Student: What is the target?

Tutor: A glycosyltransferase family 2 protein from Vibrio, possibly just one domain of it.

Student: Here is its sequence: MANNPKVSVCVMTYNQEDFIAECLDSILSQECDFDFEVIVGEDCSTDNTRSVVQEYTNKYPDVIRLLLHDENIGGEENYLLVHAAANGKYVCNMDGDDLALPGKLQAQADFMDKTPDCNIAFHRVKLLYPDGSTKDDAINYQRIEKGFYKKDILEYMAVAMHSSKMYRNSLKNSICQVLSFPIFI

And the starting 66-residue minibinder: MNFNAFRIAAFLIIMKIEGFEKLDEDALHEVDEELEEFADAVENGEKSPKDFSSKKGEIEKIVKKQ

Computed backbone of the complex, before any changes:
């Protein structure tokens, strides 16, 4: 069995048969100088999502850990259970209809390694539209670059994309600490 | 079960409650205490992660008082 991974990538999926394969491919193709695991919470889909995820697990049994729920338990419970299964030093979230751009895991993990005071990092994302076009997100990163109080951090984090976050698994219970980090990797 | 990851994930959900970004320091502290108590109860086997929806409802009341 592999040693404890440096990064756990937590994927929640429900009725995403058209997206989940691309999502997993984007994660599995990440080139990293460390081991990572992918934990997939499959929430009892009614389409082919479960079959697709099971096929990927068979192909990558040393990387993918699959949580198959016996009933649809809801996105929040799926999210909590998948994150609770993470063994990585760092944990990141991926919605099953999002894509990880090349270099995401290496860059965020490197940043977290160099920034021991940072408990949660996130990055800019591109919004992908059905016609294949992309746009940058609408988040005001200039406000963050100037530094700001805890209130500003919490306000920003409430709107940051789910798939842009990586957090340190050794974090203490307190979440009131103010964190500073680069906006784009 | 990784209870550190559970605590952080639960907080990230709570941050999405409408009005959360408007909480003052005292309300943020109260929310943090509620989450710590729940996470500790789950770690000790006194509660299940499935009880989260009930705890979230209690926290929503704190947010609405703003």
């Amino acid at each position: 069995m592999a040693n404890n991974p440096k990064v756990s990538v937590c994927v929640m999926t429900y009725n995403q048969e058209d997206f989940i394969a691309e999502c997993l491919d984007s994660i599995l193709s990440q080139e990293c100088d460390f081991d990572f695991e992918v934990i997939v919470g499959e929430d009892c889909s009614t389409d082919n999502t479960r079959s697709v995820v099971q096929e990927y697990t068979n192909k990558y049994p040393d990387v993918i850990r699959l949580l198959l729920h016996d009933e649809n338990i809801g996105g929040e419970e799926n999210y909590l259970l998948v994150h609770a299964a993470a063994n990585g030093k760092y944990v990141c979230n991926m919605d099953g209809d999002d894509l990880a751009l090349p270099g995401k895991l290496q860059a965020q993990a490197d940043f977290m390694d160099k920034t021991p005071d940072c408990n949660i990092a996130f990055h800019r994302v591109k919004l992908l539209y059905p016609d294949g076009s992309t746009k940058d997100d609408a988040i005001n990163y200039q406000r963050i670059e100037k530094g700001f109080y805890k209130k500003d951090i919490l306000e920003y984090m409430a709107v940051a994309m789910h798939s842009s976050k990586m957090y340190r698994n050794s974090l203490k219970n307190s979440i009131c600490q103010v964190l500073s980090f680069p906006i784009f990797i | 079960m990784n209870f550190n990851a559970f605590r952080i994930a639960a907080f990230l959900i709570i941050m999405k409650i409408e009005g959360f970004e408007k909480l003052d320091e005292d309300a943020l502290h109260e929310v943090d205490e509620e989450l710590e108590e729940f996470a500790d109860a789950v770690e000790n086997g006194e509660k299940s992660p499935k009880d989260f929806s009930s705890k979230k409802g209690e926290i929503e009341k704190i947010v609405k008082k703003q």

Where do they meet?

Tutor: The binder's first helix lies against the target's E76 to A84 helix, strand residue Y167 and the loop that follows, and reaches toward L154 and M157. These structures and outcomes come from prediction, not measurement, so real binding may differ.

Student: I'll compare each mutant with the template, the best design so far. Mutated residues are the binder's, and the partners we name are the target's. What does A5N do?

Tutor: A5 only grazes H83, Y167 and N169. With asparagine, computed binding goes up, and this becomes the template. N5 hydrogen-bonds to N169 and the backbone of H83 and A86, so its amide probably anchors the start of the helix.

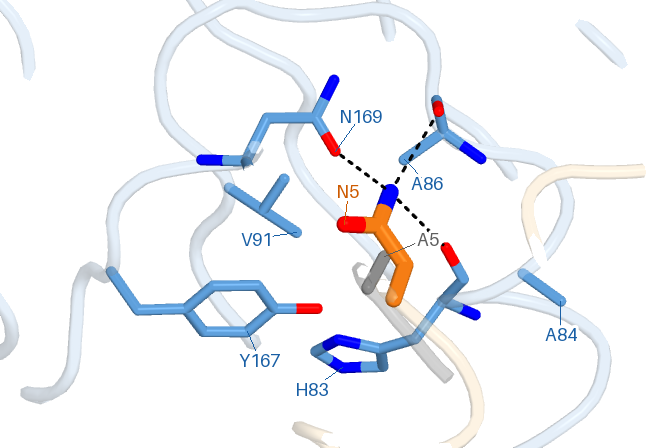
A5N beside H83, A86 and N169, with the old side chain gray, the new one orange and target residues blue. Throughout, dashed lines are the polar contacts of just the one model drawn; the text follows the consensus of the predictions, so the two can differ.

Student: M15Q/E21D?

Tutor: M15 rests on M157, and E21 on L154 and E155. The prediction is about level, so the template stays. Both contacts persist, and Q15 adds a hydrogen bond to the A158 backbone without evident benefit.

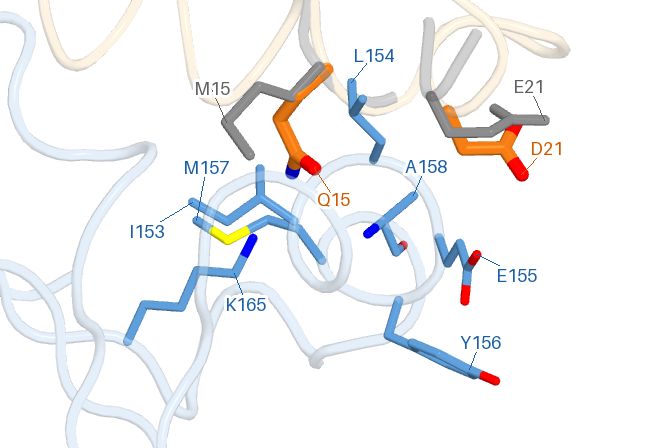
M15Q/E21D near L154, E155, M157 and A158.

Student: What about M1I/A9E?

Tutor: M1 lies against L81 and A84, and A9 against Y79 and H83. This mutant comes out far behind in the prediction, with no reliable placement on the target. Glutamate may be too large and charged for the alanine's spot, but M1I could contribute too.

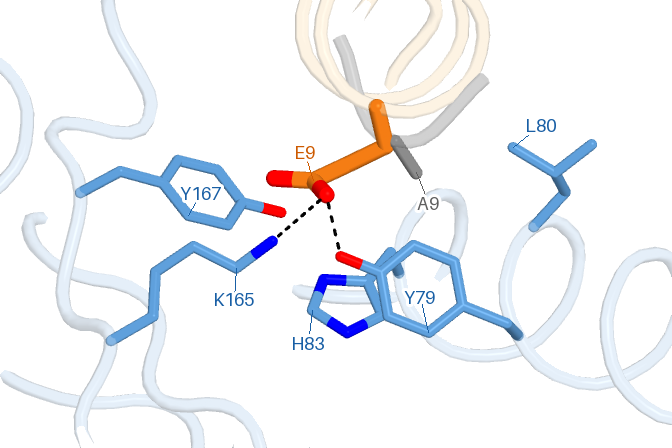
A9E with Y79, L80 and H83.

Student: And I14V/D32E?

Tutor: Neither I14 nor D32, on the second helix, has a lasting partner. Computed binding goes up, and both mutations enter the template. V14 still has no steady contact, while E32 hydrogen-bonds to S174 and the I175 backbone. Glutamate's extra reach is a plausible reason, though it isn't tested alone.

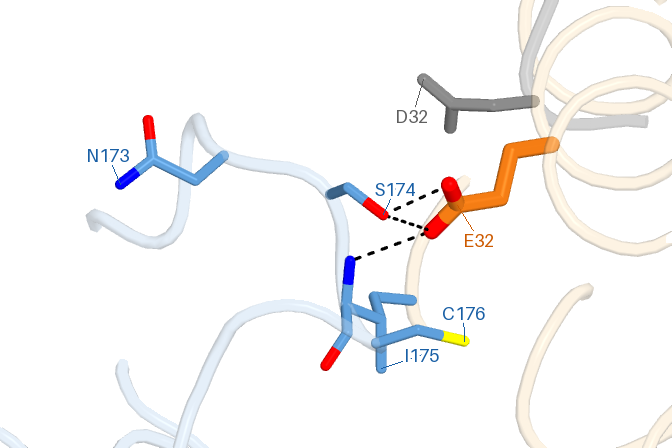
D32E beside S174 and I175.

Student: How does L23F fare?

Tutor: L23, in a loop, just brushes L154. The mutant comes out behind in the prediction and is dropped. F23 makes the same faint contact, which leaves the decline unexplained.

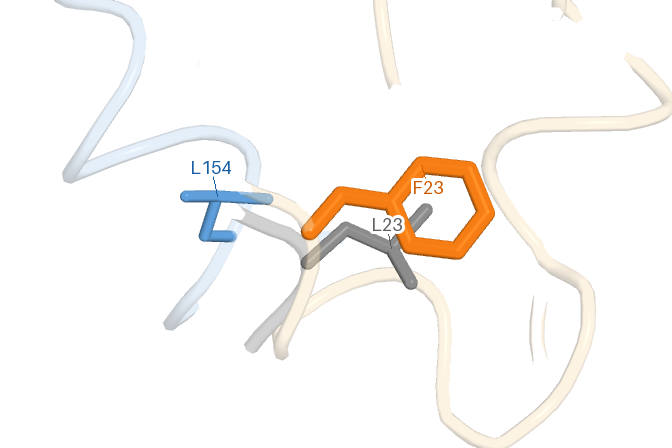
L23F near L154.

Student: N4T/F20M?

Tutor: N4 hydrogen-bonds to the backbone of N169 and L171, while F20 skims L154. Computed binding goes down sharply. M20 is similarly peripheral, but T4 merely leans on L171, and the binder's R7 also loses its bond to that residue. Losing hold of this loop may be costly.

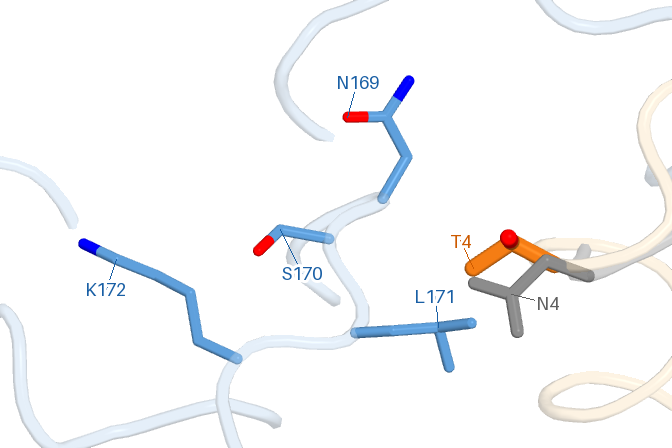
N4T beside N169 and L171.

Student: What happens with I8Y?

Tutor: I8 nestles against Y167 and L171. Tyrosine puts the design far behind in the prediction. Y8 hydrogen-bonds to the L171 and N173 backbone and touches I175 and V178, but the Y167 contact goes, as do the loop bonds from the binder's N4 and R7. The bulky ring seems to displace more than it supplies.

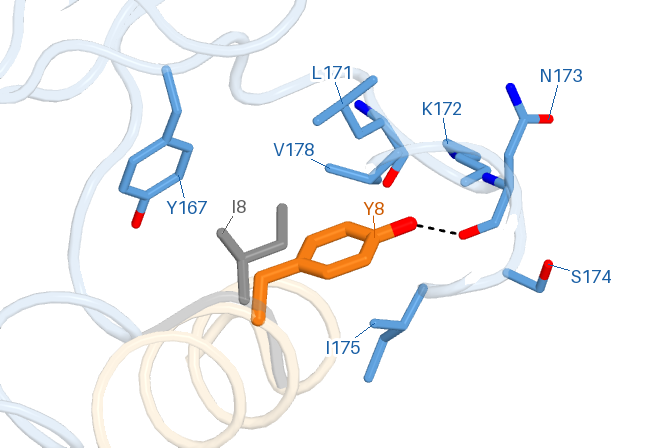
I8Y among Y167, L171, N173, I175 and V178.

Student: F6W/A10G?

Tutor: F6 covers L80 and A84, and A10 lightly touches L80. Computed binding goes down a long way. The contacts are unchanged, so they don't explain it. Glycine may weaken the helix, or tryptophan may fit poorly.

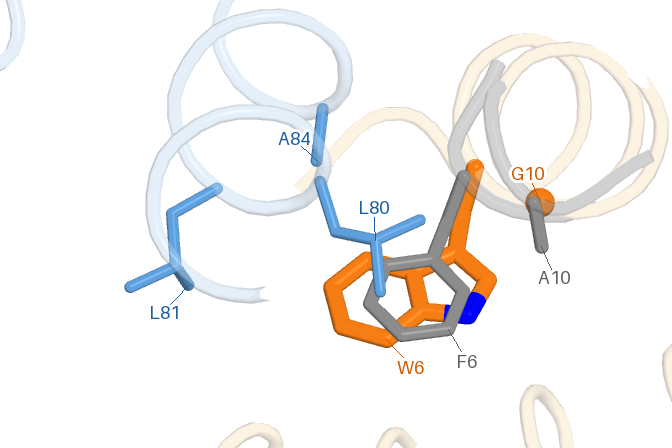
F6W/A10G with L80, L81 and A84.

Student: How about N5F/F20Y?

Tutor: N5 bonds to the H83 and A86 backbone and touches Y167, while F20 grazes L154. The pair comes out far behind, and the prediction cannot settle where the binder sits. Phenylalanine is bulky and can't make the amide's hydrogen bonds, a likely cause, though F20Y may share the blame.

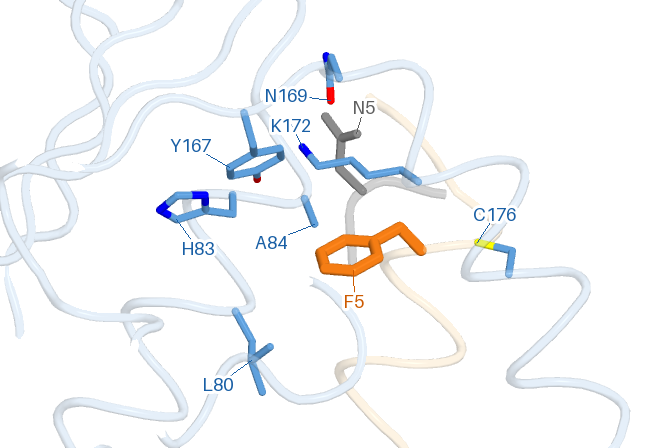
N5F with H83, A84, Y167 and N169.

Student: And F20M alone?

Tutor: F20 has only that light touch on L154. Computed binding goes down, though less than with N4T/F20M, suggesting that N4T does harm of its own. M20 also brushes L154, but the binder's F6, R7 and L28 each lose a contact. Perhaps the ring helps hold the binder's shape.

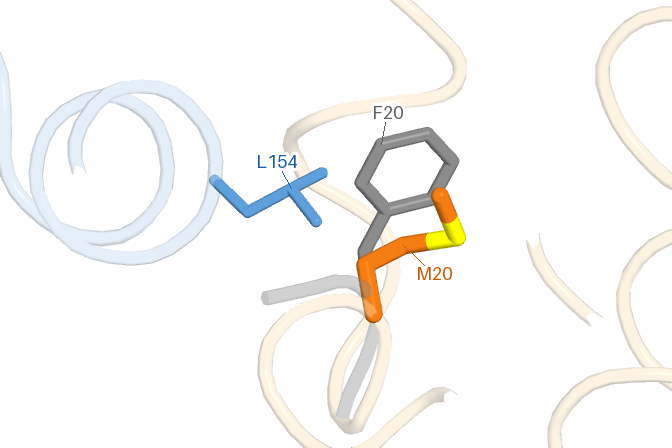
F20M near L154.

Student: What does N2L do?

Tutor: N2 forms a backbone-to-backbone hydrogen bond with A84 and also bonds to N169. Leucine comes out far behind in the prediction. Both bonds vanish and L2 hardly reaches A84. Asparagine probably sets the local shape that lets the backbones pair.

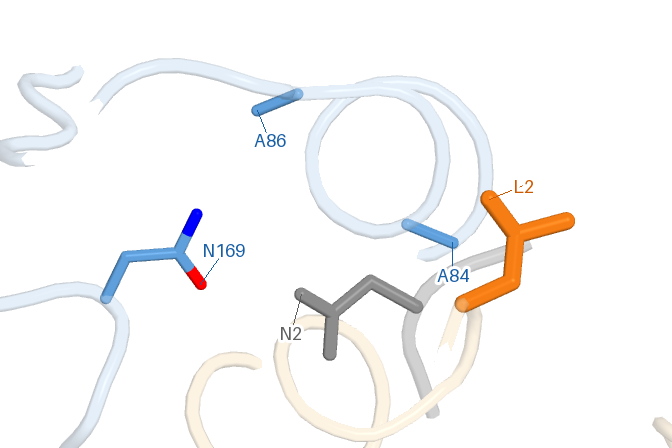
N2L beside A84, A86 and N169.

Student: K16Q/S53K?

Tutor: K16 bonds to the A158 and A160 backbone and touches H162, but sits near the like charge of K165. S53 grazes E77. Here computed binding goes up, giving a new template. Q16 hydrogen-bonds to H162, while K53 only skims E77. Relieving repulsion could help, as could a positive charge near E77; the two aren't separated.

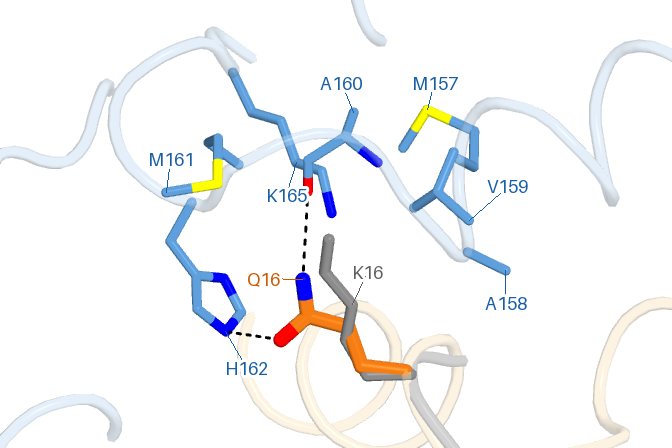
K16Q with A158, A160, H162 and K165.

Student: What about N2R/L28M?

Tutor: N2 pairs with the A84 backbone, and L28 sits against L154 and C176. There is a large drop in computed binding. R2 loses the backbone bond, echoing N2L, and M28 keeps only C176. Either loss could matter.

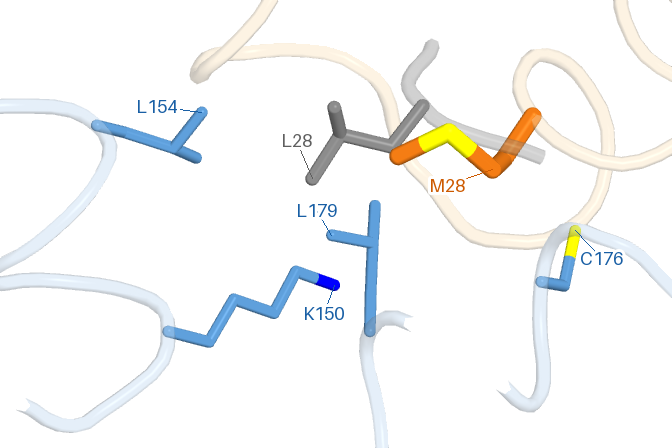
L28M with L154 and C176.

Student: N5S/F6L?

Tutor: N5 holds the H83 and A86 backbone and touches Y167, and F6 lies on L80 and A84. In the prediction, this mutant comes out far behind. L6 keeps both partners, but S5 bonds only to N169. Serine may be too short to do asparagine's job, and leucine offers less surface than phenylalanine.

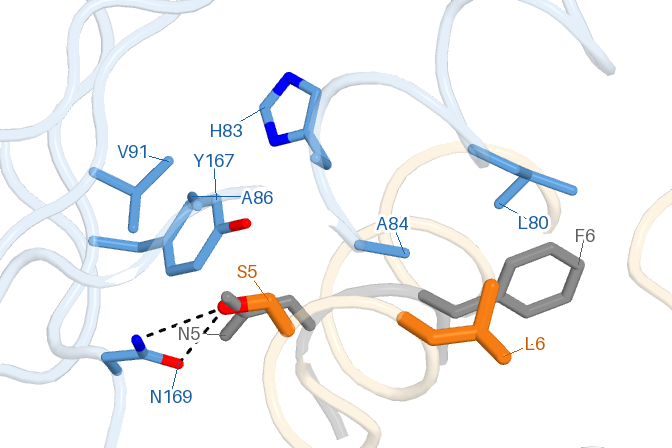
N5S/F6L with L80, H83, A84, A86 and N169.

Student: How does Q16R/F52W compare?

Tutor: Q16 bonds to H162, and F52, on the third helix, rests on E76 and L80. Computed binding is essentially unchanged, so the template stays. R16 bonds to the A160 backbone but returns a positive charge beside K165. W52 hydrogen-bonds to E76, and the binder's K53 forms a salt bridge with E77. Gains and losses may cancel, or that repulsion may matter little.

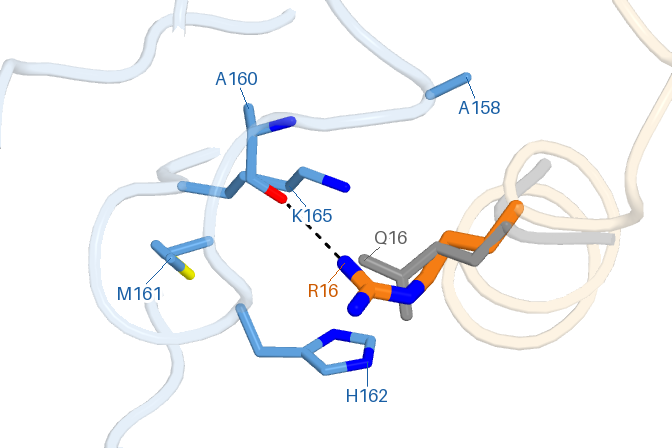
Q16R with A160, H162 and K165.

Student: R7F?

Tutor: R7 hydrogen-bonds to the L171 backbone. With phenylalanine, computed binding goes down. F7 settles against I175 instead, and that nonpolar contact apparently doesn't make up for the lost bond.

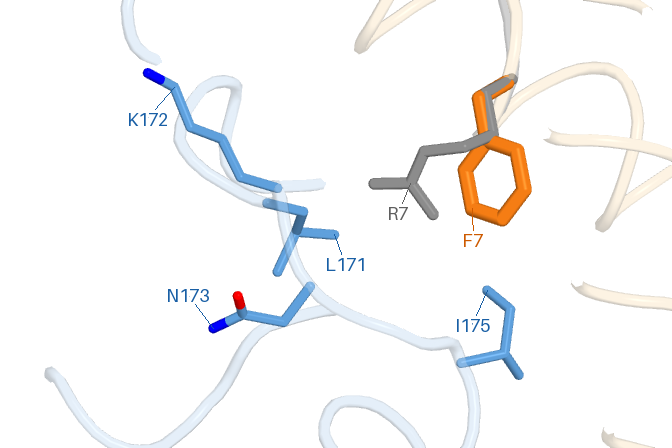
R7F beside L171 and I175.

Student: And K56H?

Tutor: K56 lies along E76 and forms a salt bridge with it. Histidine comes out behind in the prediction. H56 scarcely meets E76, probably because it is shorter and mostly uncharged.

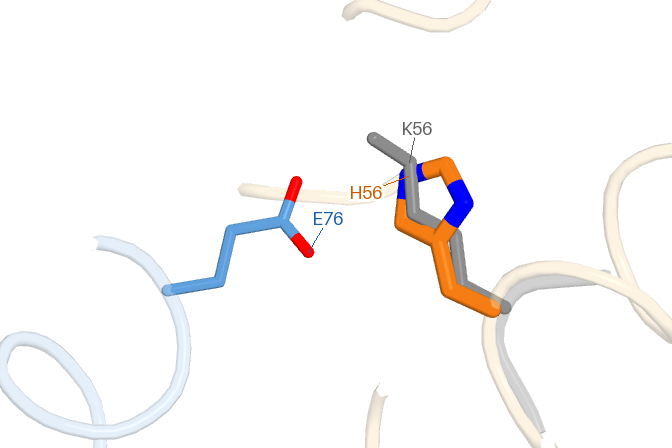
K56H beside E76.

Student: Which design is best overall?

Tutor: The one carrying A5N/I14V/K16Q/D32E/S53K. It comes out far ahead of the start in the prediction, with a confidently modelled interface.

Its sequence is: MNFNNFRIAAFLIVMQIEGFEKLDEDALHEVEEELEEFADAVENGEKSPKDFKSKKGEIEKIVKKQ

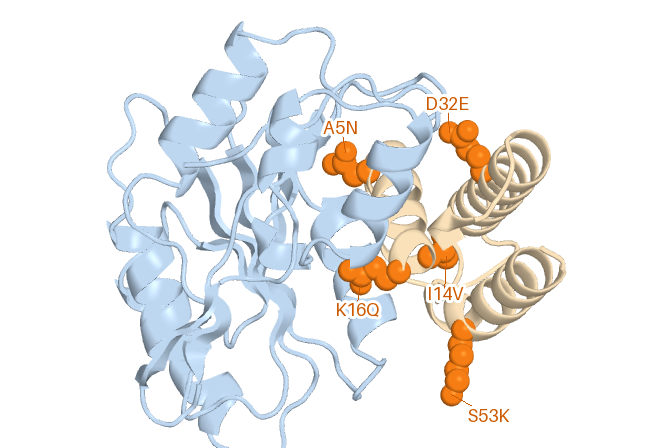
The final complex, with the target pale blue, the binder pale orange and side chains that differ from the start as orange spheres.

Student: So what does this target want from a binder?

Tutor: The predictions favor polar side chains that hold the target's backbone near the start of the first helix. The binder's N2 and N5 engage H83, A84 and A86, while its N4 and R7 engage N169 and L171.

Beside them, they favor fitted nonpolar residues: the binder's F6 on L80 and A84, I8 on Y167 and L171, and small A9 against Y79 and H83. Farther out, the binder's K56 supplies a long, positive partner for E76. Its E32 at S174 and Q16 at H162 also look useful, though each arrives with a second mutation.

They disfavor trading those hydrogen bonds for nonpolar contact, putting a bulky ring at binder position 8, and making the loop mutations F20M or L23F, even though those positions hardly meet the target.